The target was the toxin CcdB from Sphingomonas.

Target sequence: MAQFDVYRVPSTGGLAVDVQSDLLNHLRTRLVIPLLEGTDSDWPMPRLAPKVEVDGKLFTLATPFMIGVPLAELGGVAGSLSGQGYEIMAAVDVLLTGI

Starting binder sequence: SLDALEKAIEHLEASGGDPEKSREGERYFREFEKDIEAEENRKIKWLMTAQRGTLAFLIAARDPRVRARLVHQAKLAYEWLEYLIAKQ

Computed backbone of the complex, before any changes:
Amino acid sequence: MAQFDVYRVPSTGGLAVDVQSDLLNHLRTRLVIPLLEGTDSDWPMPRLAPKVEVDGKLFTLATPFMIGVPLAELGGVAGSLSGQGYEIMAAVDVLLTGI
Amino acid sequence: SLDALEKAIEHLEASGGDPEKSREGERYFREFEKDIEAEENRKIKWLMTAQRGTLAFLIAARDPRVRARLVHQAKLAYEWLEYLIAKQ
């Protein structure tokens, strides 16, 4: 369990990226952002909704839907987005500060 | 339909963190929960489910700065959901 791990979410069949600090790994919830597959998820605000790549496939980061989920609702790890960590946290900053 | 979600956001924003003023927003929140159960598009349902979590936290939040950020997030997510549904 590490920041920027990508989890399978069994209840939805989708993916979500963990954006929670590793300093908070003792909590029973993770702060995650859904990943939306395909071109029909193109939102026109690229800094808020950047494209990320998991296992060769492109996803849109659905930053406005950032939410804490119980660990029990997370499935297996499908990858990691640690290589795009700055871009992801910049999107979270847009959500939180508007800049 | 996102009518219940929109009204929940409006009323919860207007309540200002006062539990006595949140009843109408909470009523629309429960209607929105029924809309989630009825939603057949798994992608839309996933996003609505995340939105429910934001609203549940907004119902509980008392700090004005926390509430303002939750309202901002909820409104952005609402606009995105409306866009996605319109493209269906």

All structures and changes in binding described here were computed by a predictive model, and none was measured.

The first trial changed H to E at position 72 and L to Y at position 84, and the binder was predicted to bind worse than its parent, the best design so far. Both residues lay on the binder's fourth helix, where H72 had grazed target L95 and L84 had grazed target D40 and S41. The variant could not be placed reliably, and such faint contacts did not explain why.

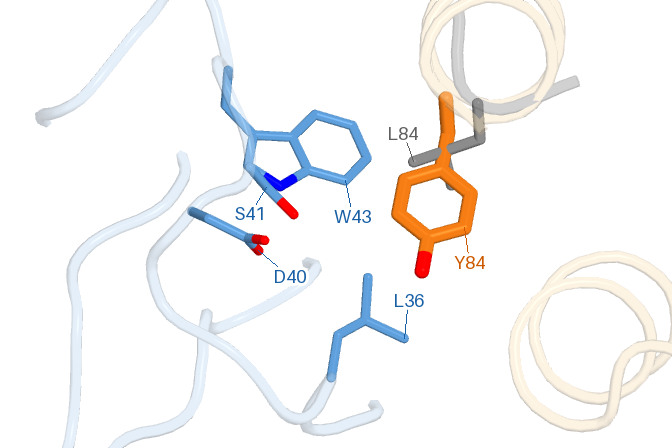
L to Y at position 84 is shown near target L36, D40, S41 and W43, with the old side chain gray, the new one orange and target residues blue. Dashes in these pictures mark polar contacts in a single prediction; some don't hold up in repeat predictions, and the text doesn't count them.

The second trial combined R to V at position 42, L to F at positions 47 and 76, and K to L at position 87. The predicted verdict was an impaired binder, with no dependable placement. In the parent, R42 hydrogen-bonded to the backbone of target T12, L47 rested on target P34, L36 and F65, L76 met target P64, and K87 skimmed target D40. Valine could not supply that hydrogen bond, and the phenyl rings may have crowded sites that suited leucine.

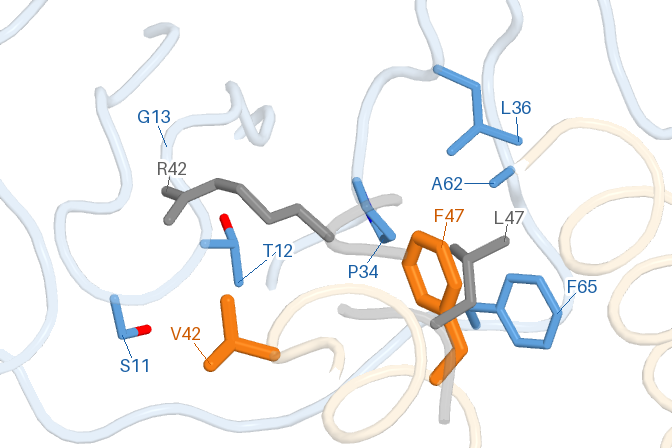
L to F at position 47 and R to V at position 42 are shown with target T12, P34, L36 and F65.

Under A to M at position 77 and L to D at position 84, the modelled interface became weaker and its geometry uncertain. Binder A77 had sat against target P64 and F65, where there may have been little room beyond a methyl group. Aspartate at position 84 could also have been repelled by target D40.

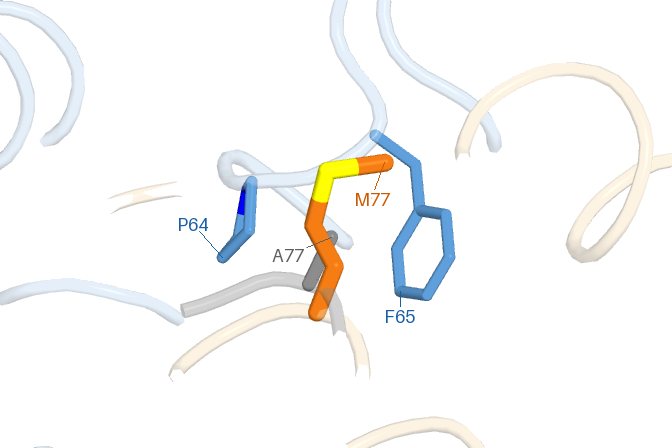
A to M at position 77 is shown with target P64 and F65.

Pairing L to W at position 47 with A to Y at position 50 gave a large predicted loss. On the binder's third helix, L47 had covered target P34, L36 and F65, while A50 lay against target F65 and I67. No credible complex emerged, suggesting that two large rings could not fit where the helix approached this hydrophobic surface.

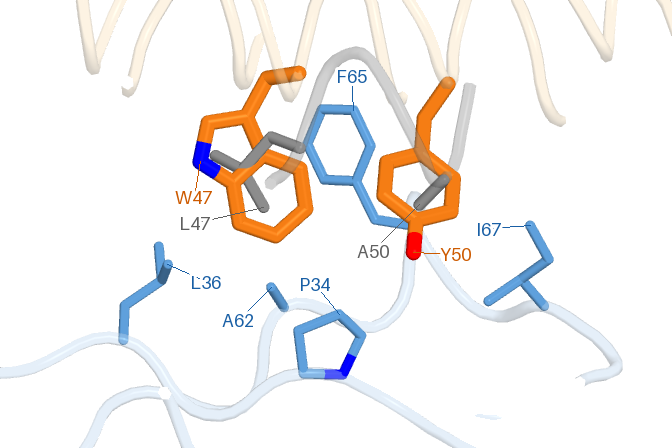
L to W at position 47 and A to Y at position 50 are shown with target P34, L36, F65 and I67.

Given W to F at position 46 and L to S at position 47, the binder was expected to bind far worse, and its placement was unresolved. Binder W46 had lain on target V9, T12 and P34. A small, polar serine would plausibly have left the neighboring patch under binder L47 uncovered, although this trial did not separate the two mutations.

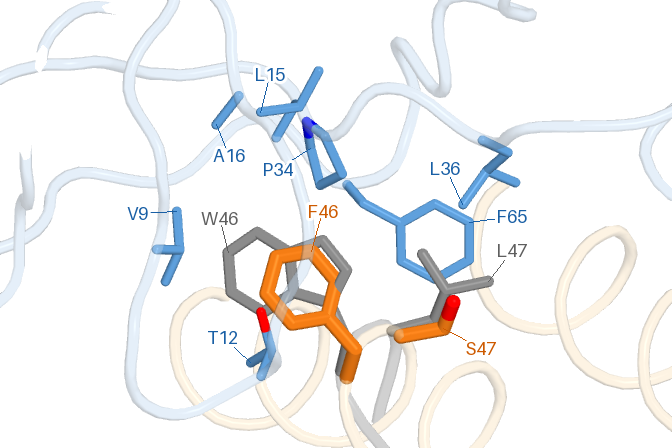
W to F at position 46 and L to S at position 47 are laid onto the parent's pose, near target V9, T12, P34, L36 and F65.

The next variant carried K to H at position 43, E to S at position 79, Y to E at position 83 and L to F at position 84. It was predicted to be an impaired binder, without a settled orientation. Binder K43 had contacted target L36, hydrogen-bonded to the backbone of target E37 and formed a salt bridge with target D40. Binder Y83 had leaned on target W43, which binder E79 only brushed. Histidine may have fitted poorly, or glutamate may have been an unsuitable neighbor for the tryptophan and the acidic residues of its loop.

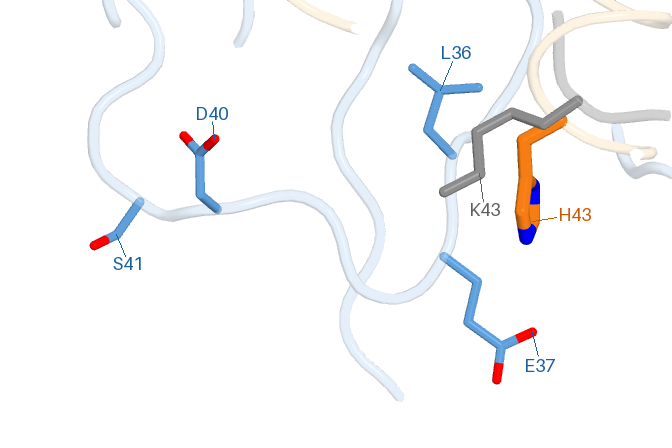
K to H at position 43 is shown with target L36, E37, D40 and S41.

With K to E at position 43 and W to F at position 80, the predicted interface became stronger. Binder E43 kept the contact with target L36 and the backbone hydrogen bond to target E37, but gave up the salt bridge and approached the like charge of that glutamate. Binder F80 retained target L36, W43, A49, P64 and F65 while releasing T60 and A62, and binder Y83 gained contact with target D42. The salt bridge thus appeared dispensable, and the smaller ring may have seated more easily. Both mutations were carried forward.

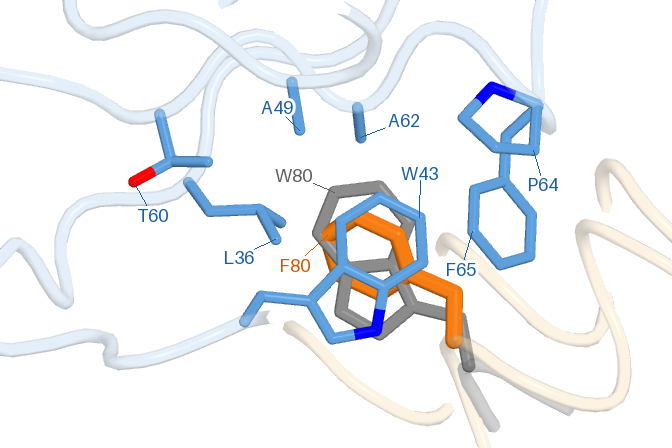
W to F at position 80 is shown among target L36, W43, A49, T60, A62, P64 and F65.

Changing T to N at position 54 and Y to F at position 83 produced a computed loss. Binder T54 had grazed target I67, and asparagine added only glancing contacts with target P64 and M66. Binder F83 still lay on target D42 and W43 but lacked the tyrosine's hydrogen bonds to their backbone. Elsewhere, binder A50 gained target I67 while binder F80 lost target P64. Disturbed central packing may have contributed, but the cause was not isolated.

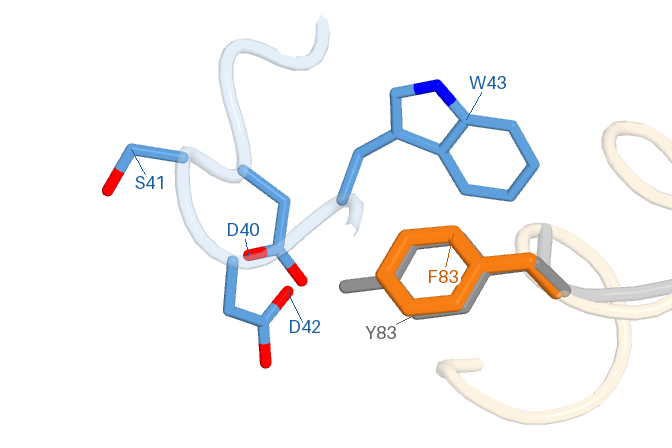
Y to F at position 83 is shown with target D40, S41, D42 and W43.

When given R to K at position 42 and Y to R at position 83, the binder was predicted to bind worse. Either residue at position 42 scarcely reached target T12. Binder R83 kept the backbone hydrogen bond to target D42, lost that to W43, and shifted its packing from target D42 and W43 to W43 and P44. Binder Q73 also lost contact with target L95. A flexible, charged chain may have suited this loop less than a ring did.

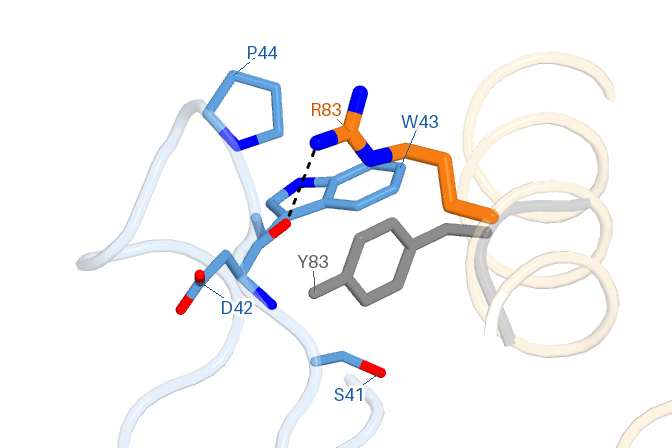
Y to R at position 83 is shown with target S41, D42, W43 and P44.

For Q to Y at position 51 with Q to N at position 73, the prediction was a severely impaired binder that could not be positioned with confidence. Binder Q73 had hydrogen-bonded to the backbone of target P64 and M66 and touched target L95. Asparagine offers the same amide on a shorter chain and may have fallen short of these partners. Tyrosine also added bulk where binder Q51 had just reached target F65.

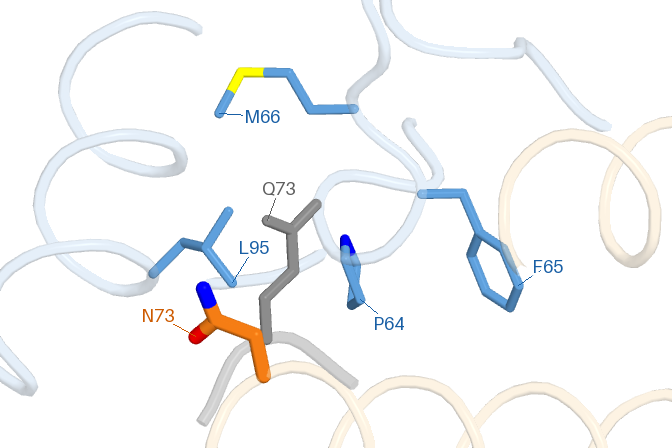
Q to N at position 73 is shown with target P64, F65, M66 and L95.

Under F to E at position 57 and Y to H at position 83, the computed interface grew stronger. Binder F57 had rested on target I67, which glutamate hardly touched. Binder H83 kept a ring against target W43, but lost the tyrosine's packing on target D42 and its backbone hydrogen bonds. The contacts did not explain the gain, although they suggested that those bonds were not essential. This variant became the parent.

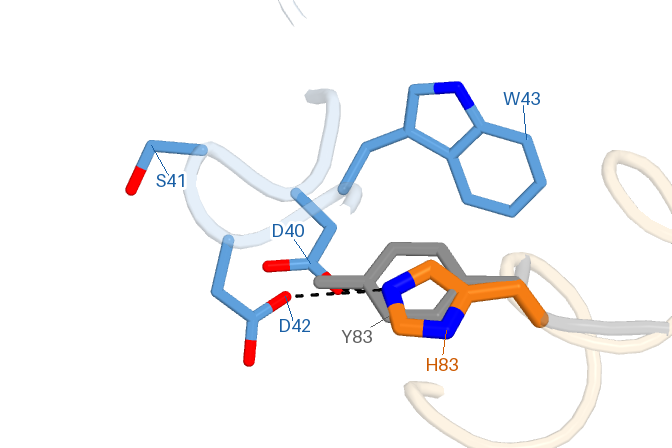
Y to H at position 83 is shown with target D40, S41, D42 and W43.

The combination of F to K at position 80 and H to N at position 83 was predicted to be roughly neutral. Binder K80 kept target W43 and F65, lost A49 and P64, and added a salt bridge to target D40 and a hydrogen bond to the backbone of D42. Binder N83 left target W43 and only brushed D42. Binder A50, Q73 and L76 gained target I67, P64 and P44, respectively, while binder H72 lost a hydrogen bond to the backbone of target L95. These exchanges may have cancelled out, and the parent was retained.

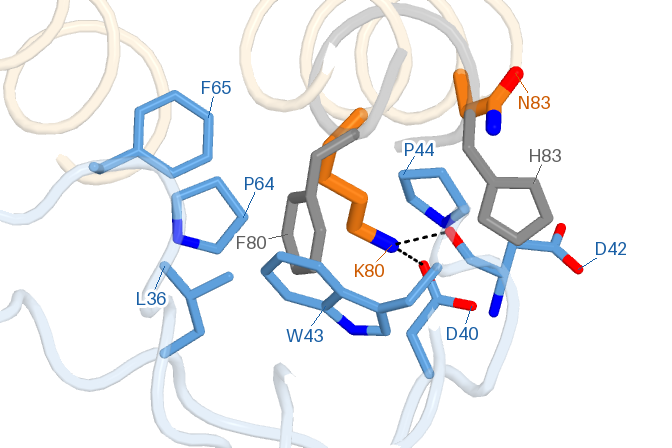
F to K at position 80 and H to N at position 83 are shown with target D40, D42, W43, P64 and F65.

Given R to A at position 23 and W to F at position 46, the binder was expected to bind better. Position 23, on the second helix, had no persistent target contact before or after. Binder F46 kept target V9, T12 and P34 and also reached G14 and L15, while binder Q51 settled onto target F65. The smaller ring probably nestled closer to the target's strands, though an indirect effect of alanine could not be excluded. Both mutations were kept.

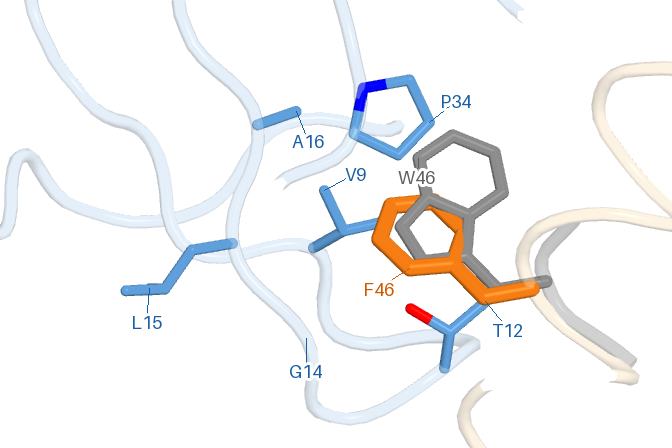
W to F at position 46 is shown with target V9, T12, G14, L15 and P34.

Another trial combined E to Q at position 43, F to Y at position 46, V to E at position 66 and Y to K at position 78. The predicted verdict was an improved binder. Binder Y46 lost target V9 but gained a hydrogen bond to the backbone of target L15, an interaction its hydroxyl could supply. Binder Q43 kept target L36 and lost its contacts with target E37, perhaps also relieving charge repulsion. Positions 66 and 78 remained without steady target contacts, and binder K87 ceased to rest on target D40. No single mutation could be credited, and all four passed into the parent.

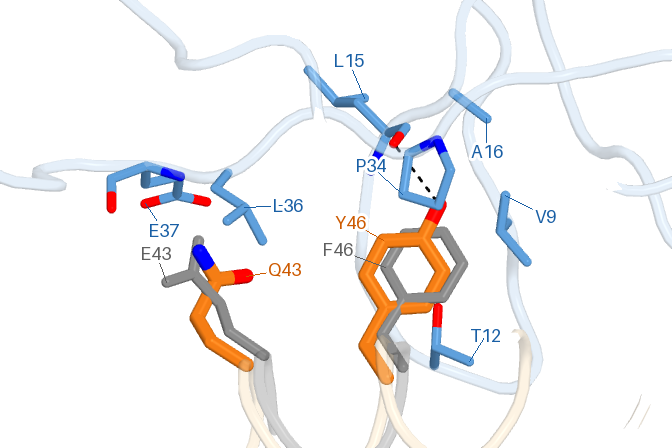
F to Y at position 46 and E to Q at position 43 are shown with target T12, L15, P34, L36 and E37.

With L to P at position 47, E to D at position 57, R to H at position 69 and L to R at position 76, the modelled interface became far weaker and had no reliable geometry. Proline probably distorted the third helix where leucine had covered target P34, L36 and F65. Arginine put a charge where binder L76 had met the nonpolar target residues M45 and P64. Binder E57 and R69 had made only marginal contacts and seemed less likely causes.

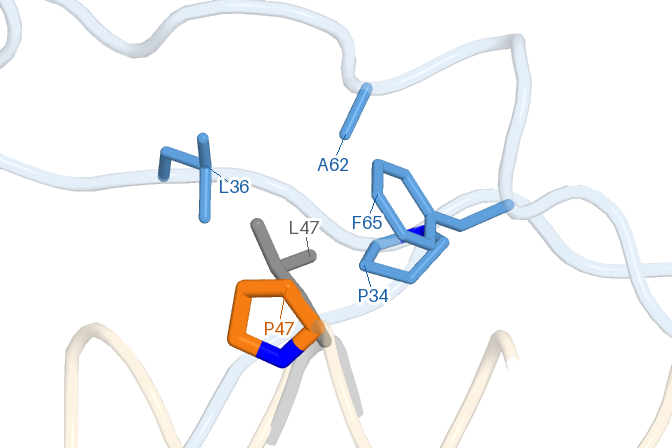
L to P at position 47 is laid onto the parent's pose, near target P34, L36, A62 and F65.

Introducing Q to H at position 43 and R to Y at position 69 gave a large computed loss, leaving the bound arrangement uncertain. Binder Q43 had lain on target L36, whereas binder R69 only skimmed target L96. Histidine at position 43 had now accompanied two losses, hinting that this site preferred a flexible chain, but it was never tested alone.

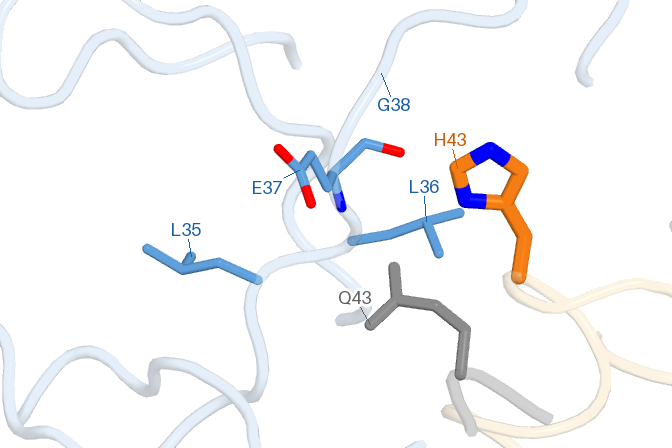
Q to H at position 43 is shown with target L35, L36, E37 and G38.

Given E to F at position 79 and L to V at position 84, the binder was predicted to bind far worse. Binder E79 had lacked a stable contact, but F79 met target T12, V69 and E73 in a shifted pose. Valine lost the leucine's light touch on target L36, and binder Y46, L47 and Q51 lost their packing on target L15, P34 and F65, respectively. The new hydrophobic ring may have drawn the binder into a poorer arrangement.

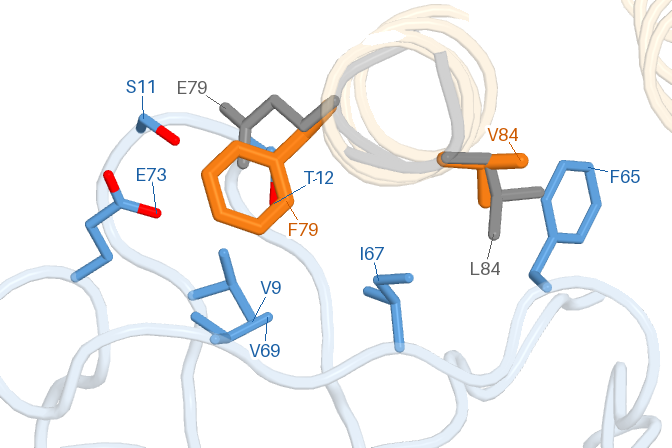
E to F at position 79 and L to V at position 84 are shown with the parent laid onto the new pose, near target T12, F65, V69 and E73.

The best design came from the fourteenth trial. It had a confidently modelled interface and was predicted to bind far better than the starting binder, from which it differed by carrying A23, Q43, Y46, E57, E66, K78, F80 and H83.

Final binder sequence: SLDALEKAIEHLEASGGDPEKSAEGERYFREFEKDIEAEENRQIKYLMTAQRGTLAELIAARDPRERARLVHQAKLAKEFLEHLIAKQ

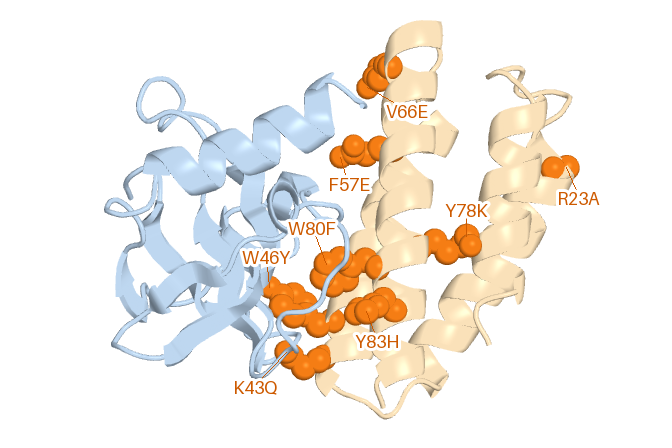
The whole final complex is shown with the target pale blue, the binder pale orange and the side chains that differ from the start as orange spheres.

Overall, the predictions favored a binder whose third and fourth helices covered the hydrophobic surface formed by target P34, L36, P64 and F65. They favored leucine at binder positions 47 and 76 and alanine at 50 and 77, with Q51 and the unvaried L81 also resting on target F65. Single rings replaced tryptophan in the improved designs: phenylalanine at position 80, where lysine was also tolerated, and phenylalanine or tyrosine at 46. Hydrogen bonds to the target backbone surrounded this core, from binder Y46 to target L15, binder Q73 to target P64 and M66, and binder R42 to target G13, with that arginine also forming a salt bridge to target E37. At the edge, the favored design placed a flexible glutamine at position 43 against target L36 and a histidine at 83 against target W43.

Because mutations were always made in groups, these preferences remained inferences. The predictions argued against added bulk at binder positions 47, 50 and 77, serine or proline at 47, a ring or charge at 76, a shorter amide at 73, histidine at 43 and a hydrophobic ring at 79. Every variant that replaced binder L84 was also predicted to bind worse, despite how lightly that leucine touched the target.